Q: The site on this SH3b domain-containing protein from Alphaproteobacteria mixes hydrophobic side chains with glycines and charged residues. How does a nanobody cover the greasy parts while accommodating the polar ones? These are the sequences, each numbered sequentially rather than by an antibody scheme.

Target: MSIKCLALLLSLFASASTAQQLDVEFKVFEDGQAAGCAGSIVAGLDPKGDGFLAVRSGPGTDFTRIDELHNGDLVRTCARSGPWIGITYGKPRRRGWVHGRWLVDGAG

Starting nanobody: EVQLVESGGGLVQAGGSLRLSCVASGIITDENVLAWYRQPPGNERDWVATIFRSLTAYADSVKGRFTVSRDNAKNTLYLQMNSLEPEDTATYYCWDLTRNIWGQGTLVTVSS

Folding the sequences together gives this model.
């Protein structure tokens, strides 16, 4: 009668889905609303270079890289701080900051 | 399951043109994110073009020569390729990013 309750402690790790936390937050508006985030596409990266766009936790090169995007990736643009754009992307939806030089302008 | 089938590839001389088609077996709408990629012999797949609603974007190497378009009534994605160069030789794939589905590819060979 000495092996008990150990299985219950393991269920506490089920919430290991890290809620995405940015160093600089921004509001994400619903798509299709007047203030909704606009669509854009990553383009212009040098395929012979690193070939990726750093996604960062805040609007600047001093912020932590948290992800990478590539030419052709779709993003939604939701915020701006100087040349930096707050975006949503991916499935499930994630958030981050990218340099806007590599985003095409939305057509709508 | 939706499938994508490319066609229109072949042998063409430098300076020539081809139009590739990618037919989906299911419905596509303006909410689908659709793309063309290409894989040159012995190399990785490279992005060529993406279309989403009215938004289009192109790799720098093809900008001004290639045009992506779609006809939702025909469930078809197109790539018009003009002023072809030997460096455009590759297997061309269509991709529905929304569904994460690839076509099987169509070979384009551009001879000098």

A: The structures and every shift in binding are computed, not measured. At the start, the binder's CDR2 supplies most of the cover: Thr50, Leu55 and Ala57 gather around target Ile41, while Phe52 joins Val33 of CDR1 on target Leu74. Framework Trp47 rests against target Ala43, Asn71 and Gly72. This nanobody is the working design, and a mutant takes its place only by ranking higher.

Q: What does V33Y+L55S do?

A: The modelled interaction gets far weaker. Val33 normally meets target Leu74, and Leu55 lies against target Ser40, Ile41, Val104 and Gly106. Serine may give up that hydrophobic cover, or tyrosine may crowd its neighbor, but the mutant has no reliable placement to show which.

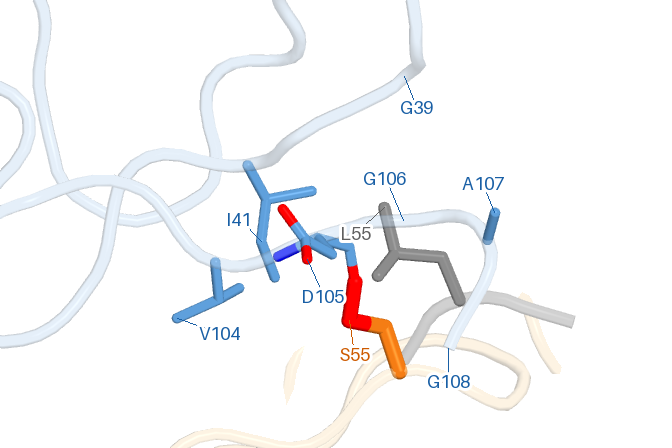
L55S near target Ile41, Val104 and Gly106, with the old side chain gray, the new one orange and target residues blue. Only one of the repeated predictions is pictured each time, with dashes for its possible hydrogen bonds; the text follows the consensus of the predictions, so the two can differ.

Q: How does F52L+A57E fare?

A: It ranks far lower, and its new contacts are uncertain. The binder loses the ring lying on target Leu74 and Arg76. It also gains a charge where little Ala57 meets target Ile41 and Val104, probably a poor setting for a carboxylate.

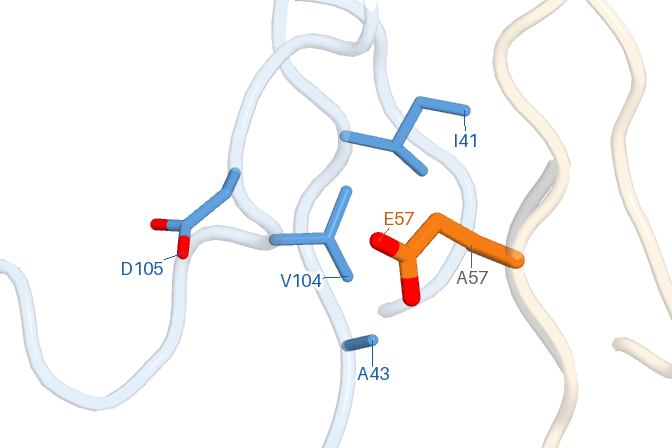
A57E overlaid on the working design's pose, near target Ile41 and Val104.

Q: And V33M+L55W?

A: This mutant also ranks far lower. Both replacements stay hydrophobic but grow, one facing target Leu74 and the other the patch around target Ile41 and Val104. No dependable pose emerges, so crowding is only an inference.

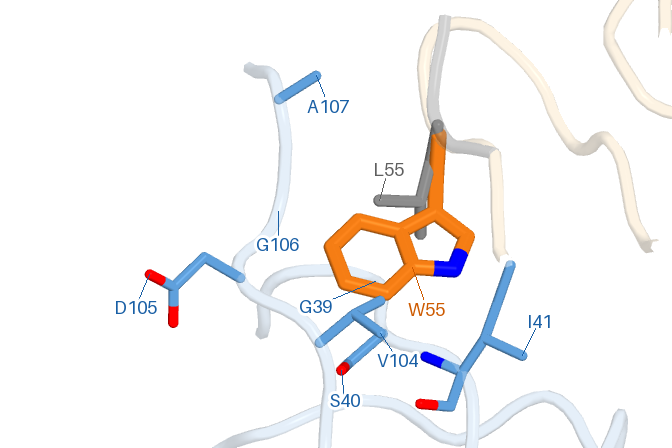
L55W laid onto the working design's pose, beside target Ser40, Ile41 and Val104.

Q: What about L55W+L97P?

A: The modelled interaction is much weaker, with the binder's position unresolved. Leu97 in CDR3 only grazes target Gly72, but proline restricts the backbone and could reshape that loop. Tryptophan could equally spoil the fit against target Ile41.

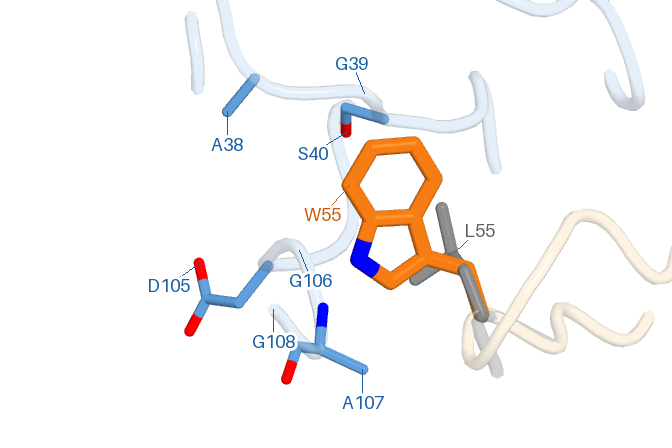
L55W superimposed on the working design's pose, near target Gly39, Ser40 and Gly106.

Q: What happens with L55Y+T56L?

A: It ranks far below the working design and cannot be placed reliably. Thr56 in CDR2 hardly reaches target Ile41, whereas Leu55 has broad contact to lose. A flat, hydroxyl-bearing ring may fit poorly there, although either replacement could be responsible.

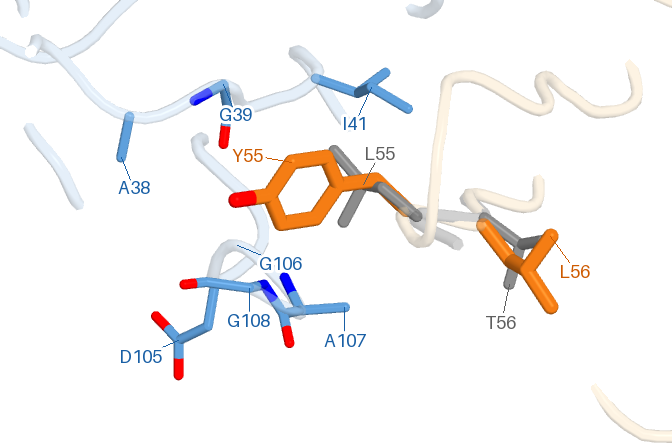
L55Y+T56L overlaid on the working design's pose, near target Ile41 and Gly106.

Q: How about L97F+T98V?

A: A far weaker modelled interaction results. In the working design, Leu97 brushes target Gly72 and Thr98 makes a backbone hydrogen bond with target Lys91. Valine could in principle keep such a bond, and without a trustworthy pose the contacts leave this loss unexplained.

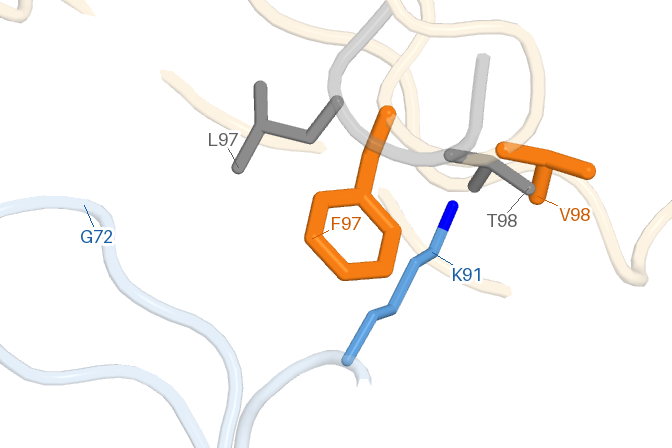
L97F+T98V with target Gly72 and Lys91.

Q: What comes of L55W+L97F?

A: It ranks much lower, with no clear binding geometry. Aromatic rings replace the leucines by target Ile41 and Gly72. Tryptophan at binder position 55 fares badly with different partners, which casts suspicion on its bulk without isolating it.

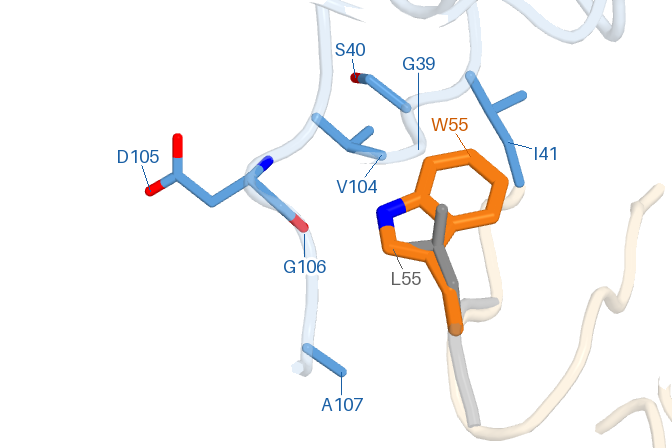
L55W set onto the working design's pose, among target Ile41, Val104 and Gly106.

Q: And S54F+L55F?

A: The modelled interaction weakens sharply. Ser54 makes only glancing contact with target Ala107, next to the patch Leu55 covers. Adjacent phenyl rings may be too much for this part of CDR2, though where they would sit is uncertain.

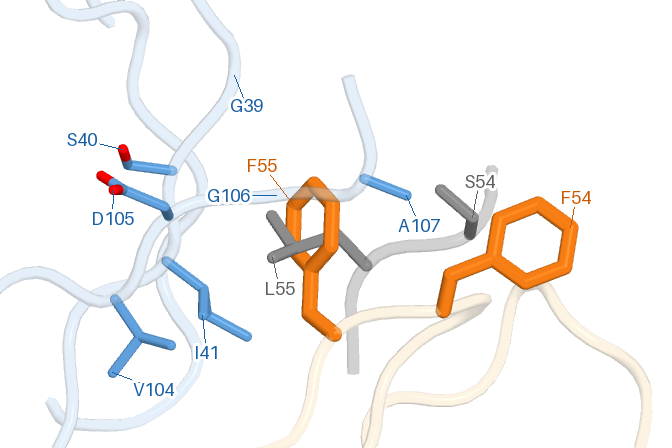
S54F+L55F near target Ile41, Val104 and Ala107.

Q: What does T50I+S54P give?

A: It ranks far lower and lacks a convincing pose. Thr50 sits against target Ile41, and isoleucine keeps its branching but adds bulk and drops the hydroxyl. Proline, near target Ala107, might separately distort CDR2.

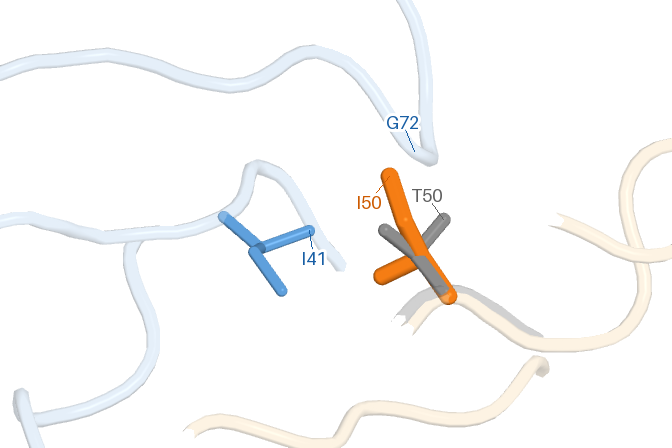
T50I overlaid on the working design's pose, with target Ile41 and Gly72.

Q: How does T50Y+R53G compare?

A: Its modelled interaction is far weaker, and its contacts are unresolved. Arg53 in CDR2 lies near target Arg76, so removing it should ease repulsion between like charges. Any benefit may be outweighed by a large ring beside target Ile41 or by glycine loosening the loop.

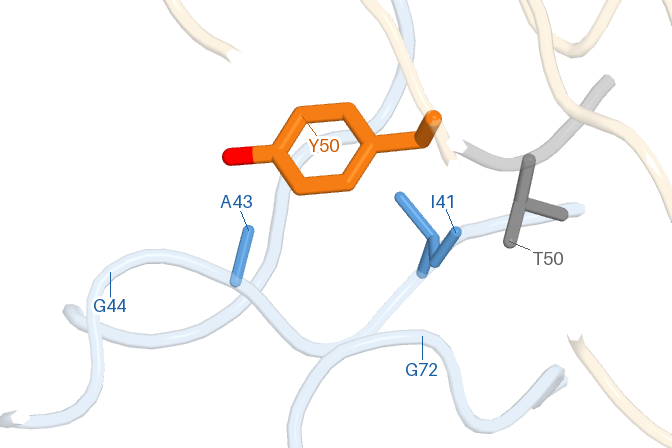
T50Y near target Ile41, Ala43 and Gly72.

Q: What about T50L+F52W?

A: The mutant ranks much lower. Both side chains grow where the binder already meets target Ile41, Leu74 and Arg76. Overfilling is plausible, but the predicted placement is too unsure to confirm it.

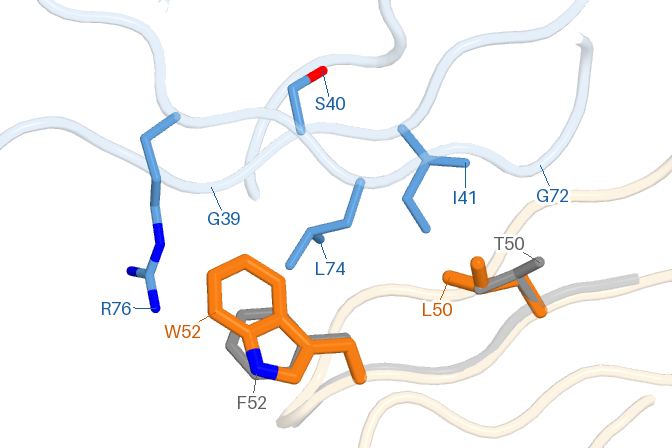
T50L+F52W laid onto the working design's pose, near target Ile41, Leu74 and Arg76.

Q: And T50N+T98Y?

A: The modelled interaction becomes much weaker, leaving no settled pose. Asparagine is polar but lacks threonine's methyl group, which may suit target Ile41. Tyrosine might also shift the CDR3 backbone away from target Lys91.

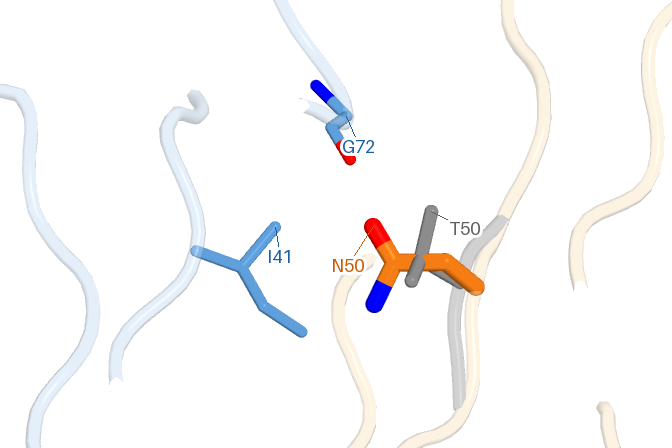
T50N superimposed on the working design's pose, beside target Ile41 and Gly72.

Q: What happens with F52T+L55I?

A: It ranks far lower, and the new interface is uncertain. Threonine probably cannot span target Leu74 and Arg76 as phenylalanine does. Isoleucine branches closer to the backbone than leucine and may fit target Ile41 differently, but its own effect is unknown.

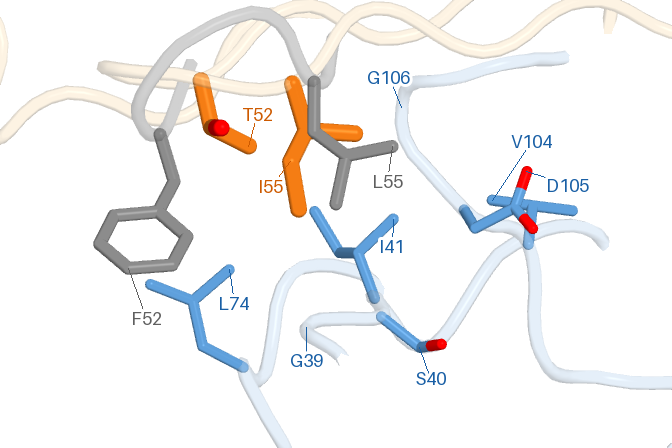
F52T+L55I with target Ile41, Leu74 and Val104.

Q: How does F52Y+R53S fare?

A: It ranks about level, so the starting nanobody remains the working design. Tyr52 keeps the contact with target Leu74 and hydrogen-bonds to target Arg76, while Ser53 sheds the like charge and makes no lasting contact. These changes look favorable, and the contacts do not explain why they bring no gain.

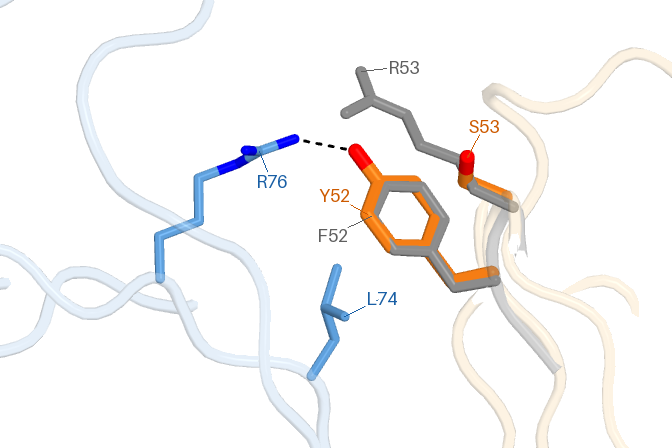
F52Y+R53S beside target Leu74 and Arg76.

Q: What about T50M+L55F?

A: The modelled interaction gets far weaker. Binder Thr50 and Leu55 both rest on target Ile41, so enlarging them together may crowd that residue. The mutant finds no dependable position, and the two effects cannot be separated.

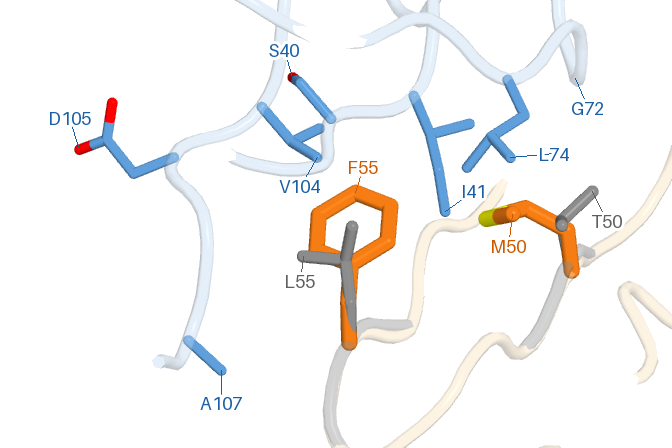
T50M+L55F overlaid on the working design's pose, near target Ile41, Gly72 and Val104.

Q: And L55A+T98D?

A: This one ranks far lower, with its contacts in doubt. Alanine is probably too short to cover target Ile41 and Val104 as leucine does. Aspartate might be attracted to target Lys91, but any such attraction fails to rescue the pair.

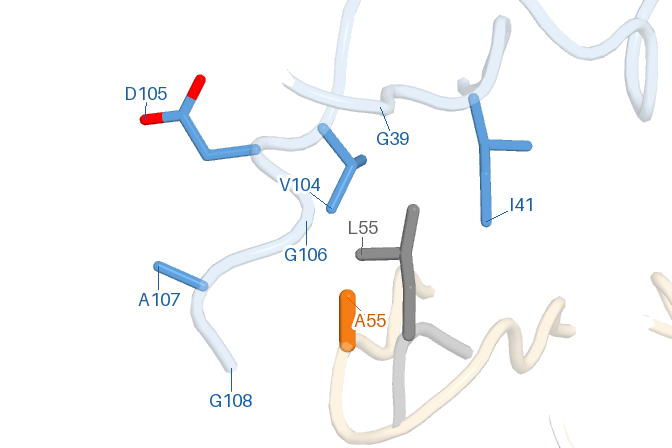
L55A near target Ile41, Val104 and Gly106.

Q: What does R53Q+L97Q do?

A: The modelled interaction gets stronger, and this mutant becomes the working design. Gln53 removes the positive charge near target Arg76 without forming a stable contact. Gln97 brushes target Gly72, as leucine does, and now target Leu74 too, while binder Ala57 loses touch with target Val104. Reduced repulsion may help, but the mutants with serine or glycine at position 53 show that removing the charge guarantees nothing. Neither glutamine can take the credit alone.

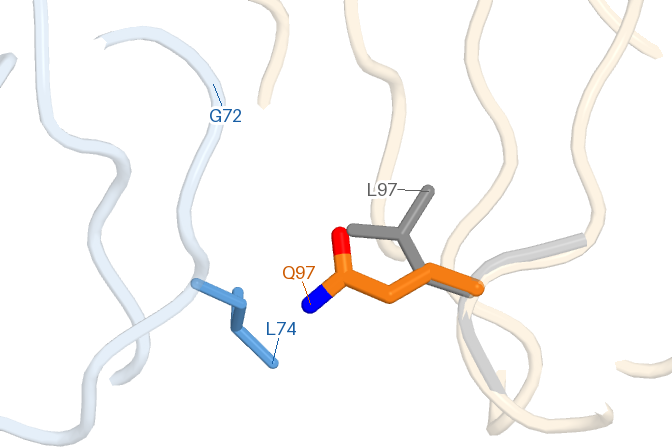
L97Q beside target Gly72 and Leu74.

Q: With those glutamines in place, what does Y58N+N100R do?

A: It ranks higher, and both replacements join the working design. Binder position 58 has no lasting target contact as either tyrosine or asparagine. Asn100 in CDR3 has none either, and Arg100 merely grazes target Lys91, a like charge, so the direct contacts do not explain the gain. New hydrogen bonds appear elsewhere: binder Thr50 reaches the backbone of target Gly72, and binder Gln97 the backbones of target Gly72 and Leu74. The replacements may help the loops settle against the target, though their separate contributions are unknown.

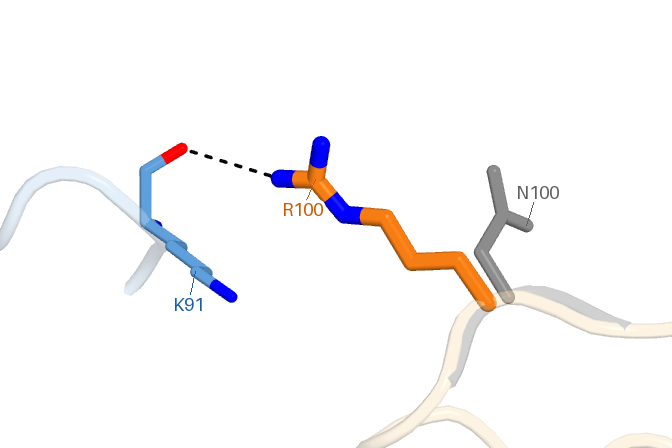
N100R near target Lys91.

Q: Which design comes out best overall?

A: The one carrying R53Q+Y58N+L97Q+N100R. It ranks far above the starting nanobody, although its interface is predicted with only moderate confidence.

Final nanobody: EVQLVESGGGLVQAGGSLRLSCVASGIITDENVLAWYRQPPGNERDWVATIFQSLTANADSVKGRFTVSRDNAKNTLYLQMNSLEPEDTATYYCWDQTRRIWGQGTLVTVSS

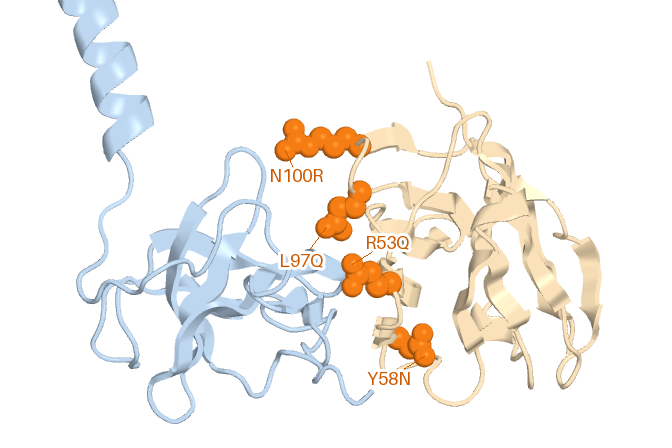
The whole final complex, with the target pale blue, the binder pale orange and the side chains that differ from the start as orange spheres.

Q: So what does this target want from a binder?

A: The predictions favor a closely fitted hydrophobic core. Binder Leu55 covers target Ser40, Ile41 and Val104, with the small Thr50 and Ala57 also on target Ile41. Binder Val33 and Phe52 cover target Leu74, and Trp47 lies on target Ala43, Asn71 and Gly72. Position 52, which also meets target Arg76, seems to want a single aromatic ring, with tyrosine tolerated alongside R53S.

Around that core, they favor neutral polar groups that can hydrogen-bond to the target's backbone, as binder Thr50 and Gln97 do, and possibly an uncharged position 53 near target Arg76. Binder Asn58 and Arg100 are favored as a pair, apparently for indirect reasons.

The predictions argue against swapping out Thr50 or Leu55, enlarging Val33, putting a charge at binder position 57, or adding proline or bulky rings to the contacting loops. Each of these comes paired with another replacement, so the warnings describe patterns rather than isolated effects.